Interviewer: The target is RNA polymerase subunit sigma-70 from Intrasporangiaceae.

Target sequence: MDEDEAAFAEFVTHEWSRLVRVGYLLTGDVGRAEDLVQQALVKVHRHWSRVSREGSPYAYTRAAVSNESSSWWRRRRVPEDLGEVPSVTDSGKADAYAVVDSRDELVRVLSTLPPRMRAVIVLRFYEDLSESETAKALGMSVGSVKSQTSRGLGRLRLAMTGPAVPASSLQTNGA

Starting minibinder: MSEFFEELEKEAEERLKKYDNSPDFEEYSDLVSELFKKFFKYAKNNGFDFSDIPFLFLAFARLRRALRRAFRRRR

Here is the predicted structure of the unmutated complex.
Amino acid sequence: MDEDEAAFAEFVTHEWSRLVRVGYLLTGDVGRAEDLVQQALVKVHRHWSRVSREGSPYAYTRAAVSNESSSWWRRRRVPEDLGEVPSVTDSGKADAYAVVDSRDELVRVLSTLPPRMRAVIVLRFYEDLSESETAKALGMSVGSVKSQTSRGLGRLRLAMTGPAVPASSLQTNGA
Amino acid sequence: MSEFFEELEKEAEERLKKYDNSPDFEEYSDLVSELFKKFFKYAKNNGFDFSDIPFLFLAFARLRRALRRAFRRRR
């Protein structure tokens, strides 16, 4: 088990930033992104031998983050206790604590997309997945991925032709 | 959780002073990755093993939340 421990630790250490970047693009909130990645990493940890042997721990974790971000948005839209949010962050006051602010125009534009469309765009163009790889990762049909891609690109193109497209975009952070 | 995470938090705050402005996302994420490296080294040196990882992640999550608050205060 020392070998598995070292491999898992190395995986987390080297891939954390990239995974959180995916979660950040999906949620617009660094804290939420980190929480999603941590939850996905707990799943990967529980199944490490299988996941590392049968495939890519990164791809598994990325899929978990992407799917959980969609589930997260649905849960927030259906408050079980009408007066409370069952937030994992105690209180749900993640409003201004995140590193993210409105200056990150790409994240702002992505946050205008419906969650599923946003996930398709992020996986297709930020993670450079094919339509079929994206469909597999998100549990969608390829036809749905094609449709969401076309609609998402259309919305992004309109947003990028507006006056809010900065020449100094943070290509290394948000893209 | 006390001494080690307090020391990590102090080190992270020292590194945050290196950024005259708030760090961007990549700078913050790189900092956290380096803290993970120190965290796993500490766990190994102190006899924590693979089965302890979920508990250690909870402690590390608390550290990350504290760092995010510190980022906000520096504005």

Designer: The structures and binding effects, however plausible, are all computed predictions rather than measurements.

Interviewer: What happens to binding when the binder carries F50E?

Designer: Binding is predicted to deteriorate. Binder F50, in helix 3, rests against target D4, E5, F8, H45 and W48, while the glutamate variant has no reliable placement. Removing the ring and bringing a negative charge near those acids probably both hurt. The starting design stays.

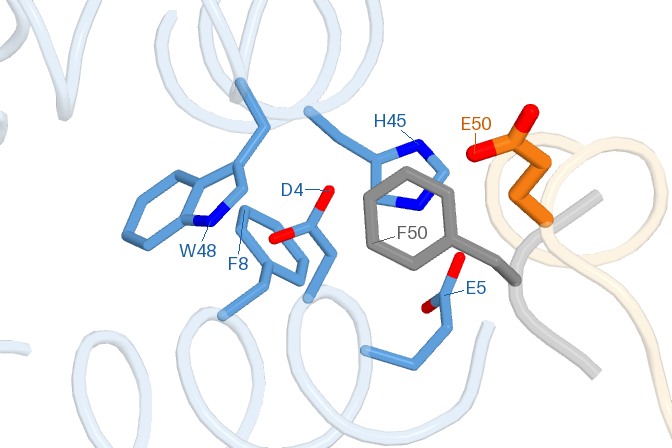
Binder change F50E beside target D4, E5, F8, H45 and W48, with the old side chain gray, the new one orange and target residues blue. These views use one predicted model apiece and draw its polar contacts as dashes; the text counts only contacts that most of the models share.

Interviewer: Do V32I, F40L and F50W together make the association less stable?

Designer: Yes, the modelled association is less stable, so they are dropped. In helix 2, binder V32 touches target W16, and binder F40 lies on target A9 and V12. These and binder F50 remain hydrophobic, yet the binding position becomes uncertain. Shape may matter too, though no single change can be blamed.

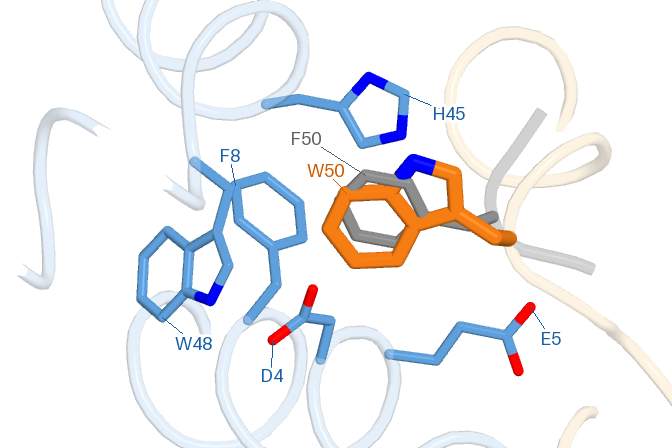
Binder change F50W with target D4, E5, F8, H45 and W48.

Interviewer: Is the D24A, V32N, K37F and I53S variant a poorer binder than the starting design?

Designer: Yes, it is predicted to be poorer, and is set aside. Binder loop residue D24 has no lasting contact, but V32, K37 and I53 cover target W16, T13, F8 and H45. No dependable complex emerges, perhaps because polar asparagine and serine suit those rings badly.

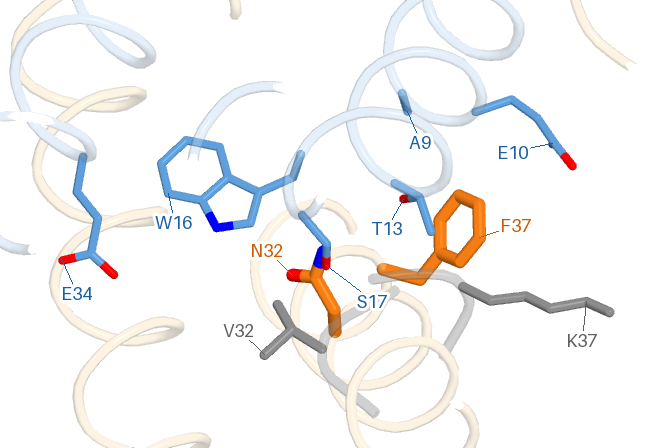
Binder changes V32N and K37F near target T13, W16 and S17.

Interviewer: Is binding preserved, improved or reduced following F25L?

Designer: Improved, in the prediction, making this the best design so far. Binder F25, in helix 2, contacts target V20, R21, Y24 and V30, and leucine keeps all but V20. The smaller hydrophobic side chain may settle more easily, but the contacts alone don't explain the gain.

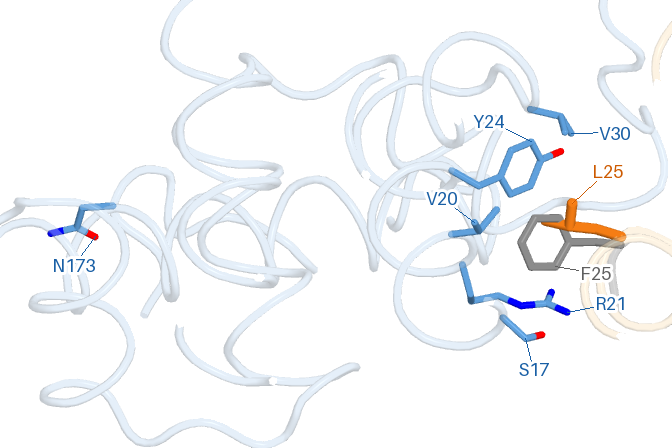
Binder change F25L among target V20, R21, Y24 and V30.

Interviewer: True or false: adding F36V, I53L and R64A would outperform the best design so far.

Designer: False, it is expected to bind far worse, and is discarded. Binder F36 covers target V12 and W16, and binder I53 meets target H45. Binder R64, in helix 3, lies against target W16, forms a salt bridge with E34 and hydrogen-bonds to Q38. The variant cannot be placed reliably. Losing the arginine could contribute, but its effect isn't isolated.

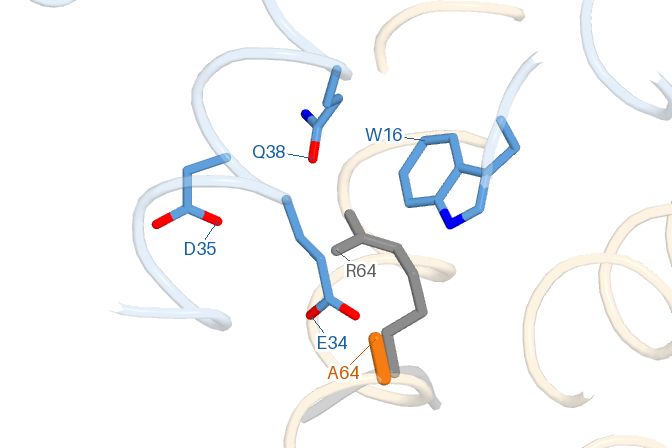
Binder change R64A with target W16, E34, D35 and Q38.

Interviewer: What do S33A, D49G and A59E do to affinity?

Designer: They raise predicted affinity, and all carry forward. In helix 2, binder S33 only grazes target T13, W16 and S17, whereas alanine sits against the W16 ring. In the binder's loop, glycine removes a negative charge close to target E5. Binder position 59 has no stable contact either way. Better packing and less repulsion are both plausible reasons.

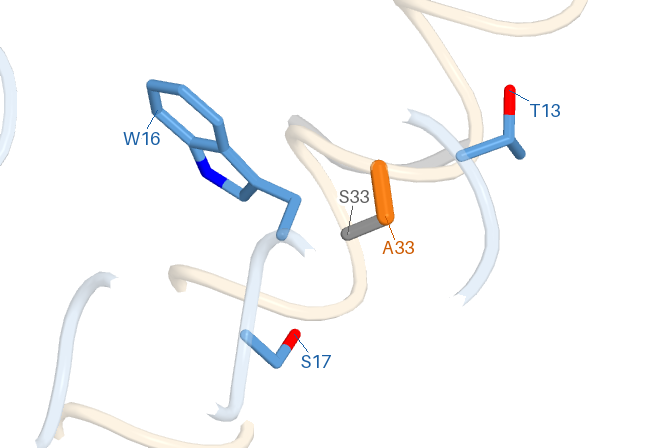
Binder change S33A beside target T13, W16 and S17.

Interviewer: What happens to binding with E26Y, G49A and F57M?

Designer: Predicted binding deteriorates, so none is kept. Binder Y26 gains packing against target R21, and binder A49, like glycine, just brushes target E5. In helix 3, binder M57 keeps target L41 and a backbone hydrogen bond to Q38, but loses the ring's packing against F8 and Q38. Binder R68 also loses its salt bridge to target E34. These losses may outweigh the gain.

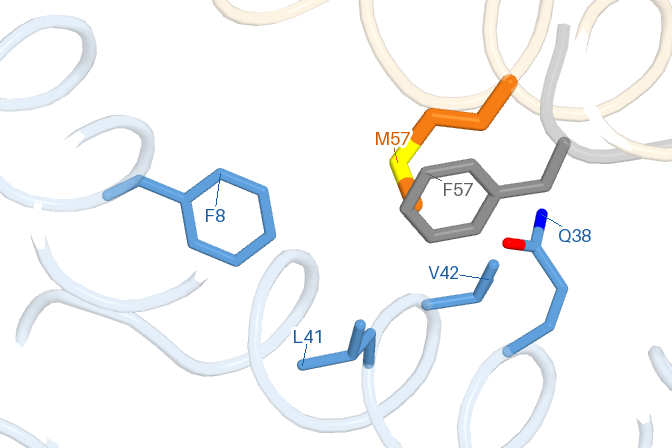
Binder change F57M with target F8, Q38, L41 and V42.

Interviewer: Do E9I, D24T and F36L make the association less stable?

Designer: No, it is computed to become more stable, and all are kept. Binder L36 covers target V12 and W16 just as phenylalanine does. Binder I9, in helix 1, has no steady partner, and T24 only skims target V99. Elsewhere, binder S29 gains a hydrogen bond to target S17 and binder F40 reaches target T13, while binder Y28 lets go of target E34. These mixed shifts give no clear cause.

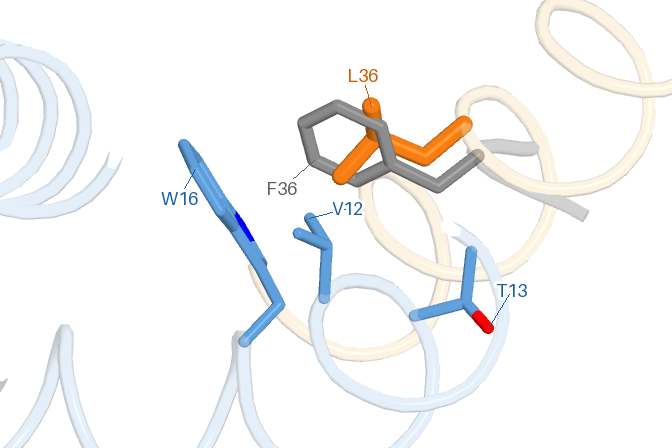
Binder change F36L beside target V12, T13 and W16.

Interviewer: Is the K44R, I53V, F57L and R68L variant a poorer binder than the best design so far?

Designer: No, it is predicted to be better, and takes its place. In helix 2, binder R44 forms a salt bridge with target E5, which lysine hardly reaches. Binder V53 retains target F8 and H45. Binder L57 keeps only target L41 from a broader patch, and binder L68 gives up the salt bridge to target E34. Meanwhile, binder Y28 regains that glutamate, and binder F50 adds a backbone hydrogen bond to target D2. The new polar contacts may more than repay the losses.

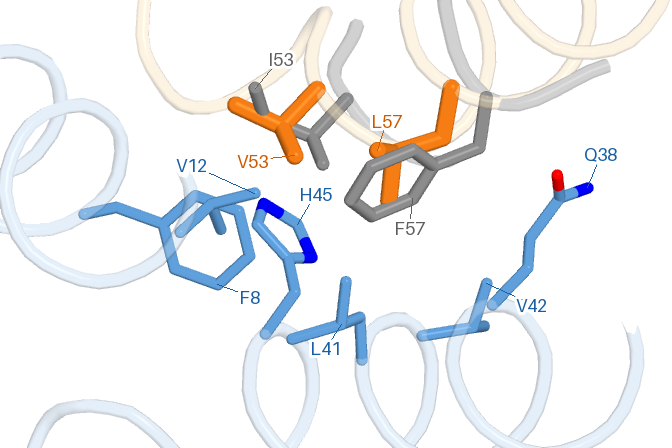
Binder changes F57L and I53V with target F8, Q38, L41 and H45.

Interviewer: Is binding preserved, improved or reduced following E6K, N21S and S29T?

Designer: Preserved, by prediction, so the best design so far stands. Binder positions 6 and 21 make no lasting contact before or after. In helix 2, binder T29 keeps serine's packing and backbone hydrogen bond with target S17 and also reaches V20, without evident benefit.

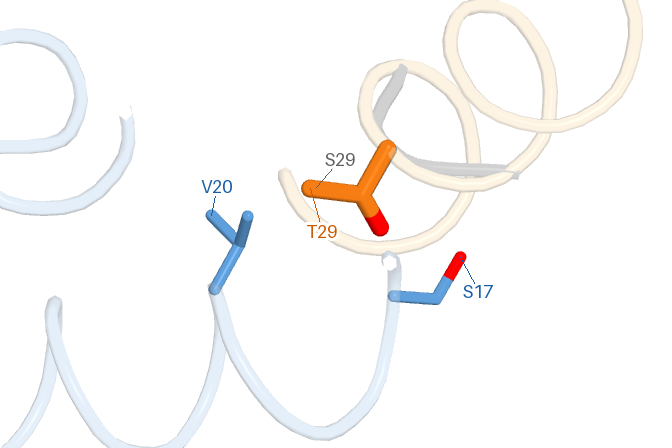
Binder change S29T beside target S17 and V20.

Interviewer: True or false: L25K would outperform the best design so far.

Designer: False, its predicted binding is far worse, so leucine stays. Binder L25 nestles against target Y24 and V30, while the lysine variant finds no convincing arrangement. Since phenylalanine and leucine both fit here, the patch probably needs a hydrophobic partner and tolerates this charge poorly.

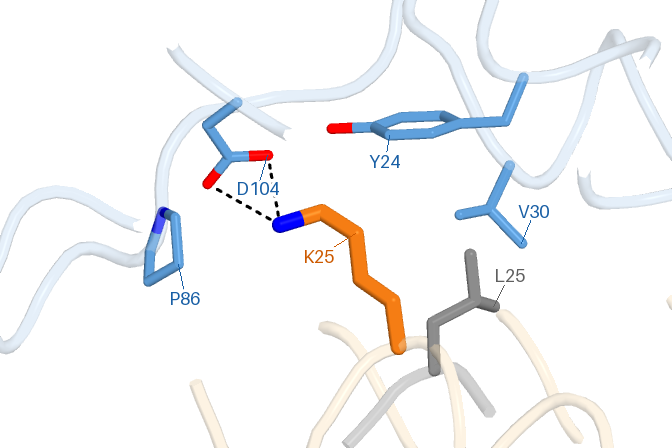
Binder change L25K with target Y24, V30, P86 and D104.

Interviewer: What do Y28N, F40M, L57M and R64K do to affinity?

Designer: They lower expected affinity sharply and are dropped. Binder Y28 lies on target V30 and hydrogen-bonds to E34, which a short asparagine might struggle to match. The other changes affect residues facing target A9, V12, L41 and the area around E34. With no trustworthy structure for the variant, the cause stays unresolved.

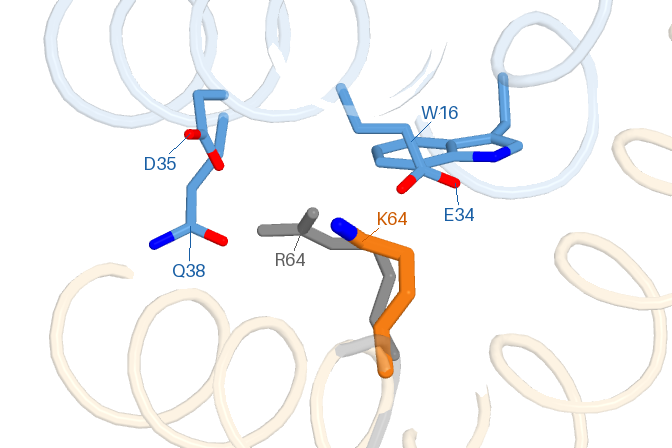
Binder change R64K near target W16, E34, D35 and Q38, with the variant laid onto the earlier design's pose.

Interviewer: What happens to binding when the binder carries Y28F, V53F, R64K and L68M?

Designer: Modelled binding deteriorates greatly, and none carries forward. The variant's placement is uncertain, but binder F28 lacks tyrosine's hydroxyl for bonding to target E34, and binder F53 might crowd target F8 and H45. Binder L68 makes only glancing contact to begin with. R64K again comes with other changes, so its share is unclear.

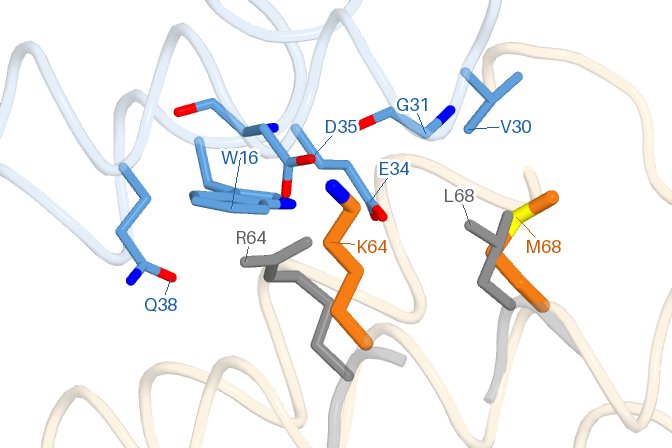
Binder changes R64K and L68M near target W16, V30, G31, E34 and D35, with the variant laid onto the earlier design's pose.

Interviewer: Do D30E, R44N, A61G and L68I make the association less stable?

Designer: Yes, predicted stability falls, so they are left behind. Binder E30 still hydrogen-bonds to target S17, and binder I68 and L57 pick up target V30 and V42, respectively. But binder N44 loses the salt bridge to target E5, and binder Y28 loses target E34. Binder G61, like alanine, scarcely meets target Q38, and may loosen helix 3. Any of these drawbacks could contribute.

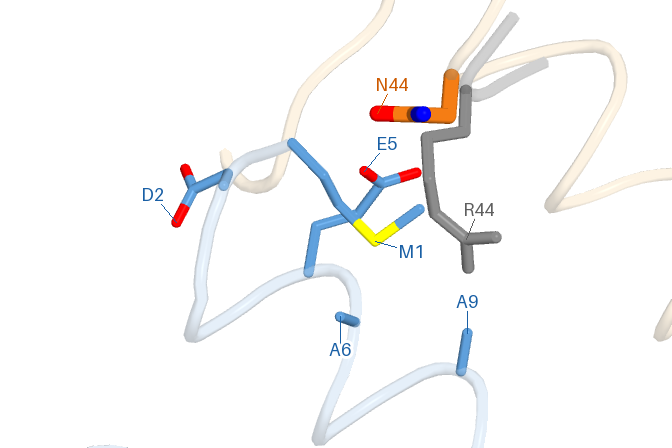
Binder change R44N with target M1, D2, E5, A6 and A9.

Interviewer: Is the K37H, R64K and R75Q variant a poorer binder than the best design so far?

Designer: No, it is predicted to be equivalent, and is not adopted. Binder H37 still touches target T13, and binder position 75 has no steady partner. Binder K64 loses the hydrogen bond to target Q38 but keeps the packing against W16 and salt bridges with E34 and D35. Lysine seems sufficient here, so R64K alone is unlikely to explain the earlier large losses.

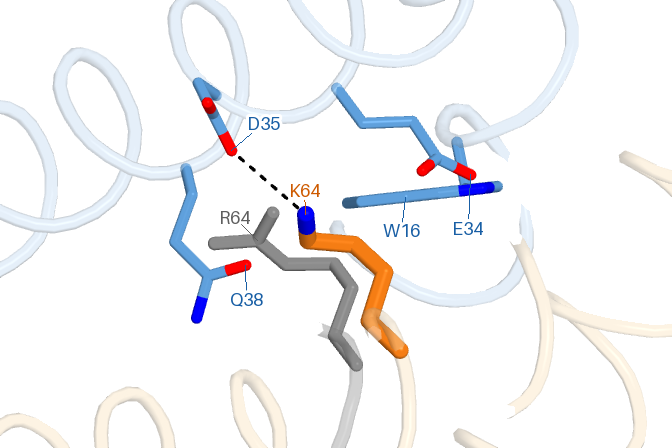
Binder change R64K beside target W16, E34, D35 and Q38.

Interviewer: Is binding preserved, improved or reduced following E26D, S29F and G49E?

Designer: Greatly reduced, in the prediction, so none stays. The shorter binder D26 loses the salt bridge to target R21. Binder F29 spreads over target V20, R21 and V30, while binder L25 loses that V30 contact and binder D30 loses its hydrogen bonding to target S17. The ring may displace its neighbors. Binder E49 also puts an acid back near target E5.

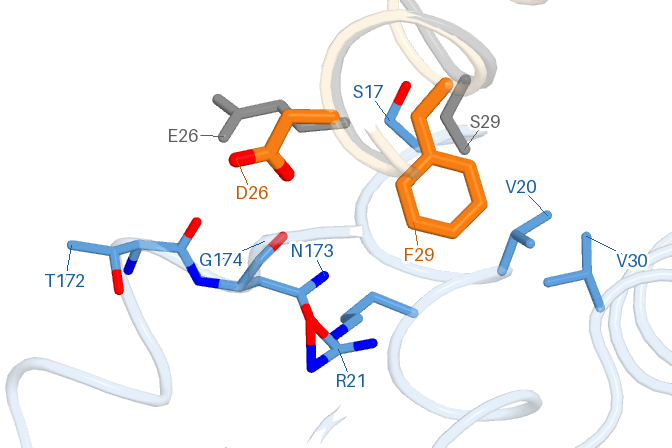
Binder changes S29F and E26D near target S17, V20, R21 and V30, with the old binder laid onto the new pose.

Interviewer: True or false: S29T alone would outperform the best design so far.

Designer: False, the two are predicted to tie, and serine stays. Binder T29 keeps the contacts with target S17, adds a hydrogen bond to it and reaches target V20. Extra contacts need not mean better predicted binding.

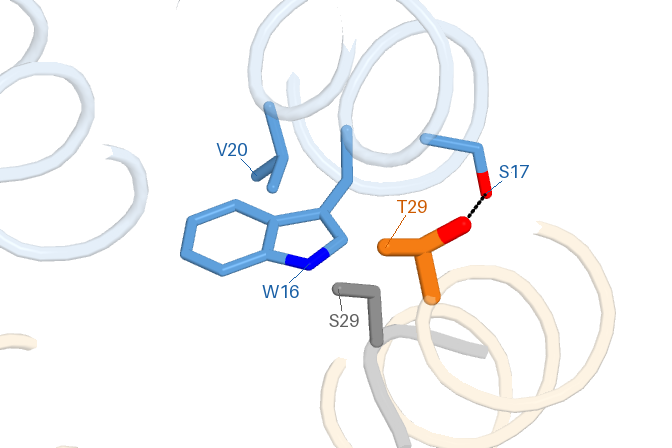
Binder change S29T with target W16, S17 and V20.

Interviewer: Which design is best overall?

Designer: The one carrying E9I, D24T, F25L, S33A, F36L, K44R, D49G, I53V, F57L, A59E and R68L. It is predicted to bind far better than the start, with a confidently modelled interface.

Final sequence: MSEFFEELIKEAEERLKKYDNSPTLEEYSDLVAELLKKFFKYARNNGFGFSDVPFLLLEFARLRRALLRAFRRRR

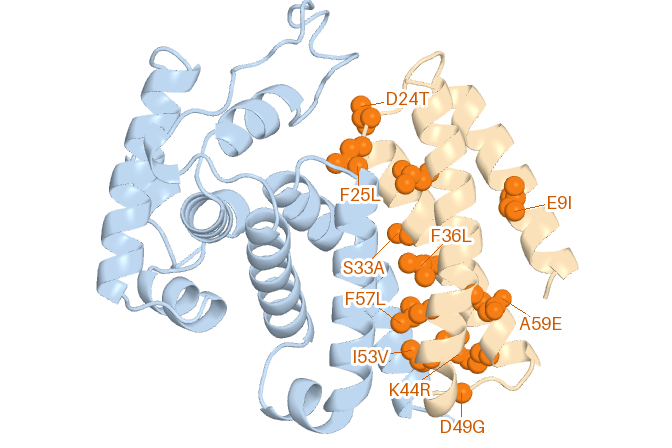
The whole final complex, with the target pale blue, the binder pale orange and side chains that differ from the start as orange spheres.

Interviewer: What does this target want from a binder?

Designer: The predictions favor a hydrophobic face on binder helices 2 and 3. Binder L25 meets target Y24 and V30, while binder V32, A33, L36 and F40 cover target A9, V12 and W16. Binder F50, V53, P54 and L57 cover target F8, L41, H45 and W48. Bigger is not always better: leucine is preferred to phenylalanine at binder position 25.

Around that face, they favor complementary charges: binder E26 for target R21, binder R44 for target E5, and arginine or lysine at binder position 64 for target E34 and D35. They also favor keeping hydrogen bonds from binder Y28 to target E34, and from binder positions 29 and 30 to target S17, with serine or threonine at 29.

The clearest things to avoid in the binder are lysine at 25 and glutamate at 50. Less certainly, because the changes come in groups, the predictions discourage bulky rings at 29 and 53, polar residues at 32 and 53, an acid at 49, and removing the positive charge at 44 or 64.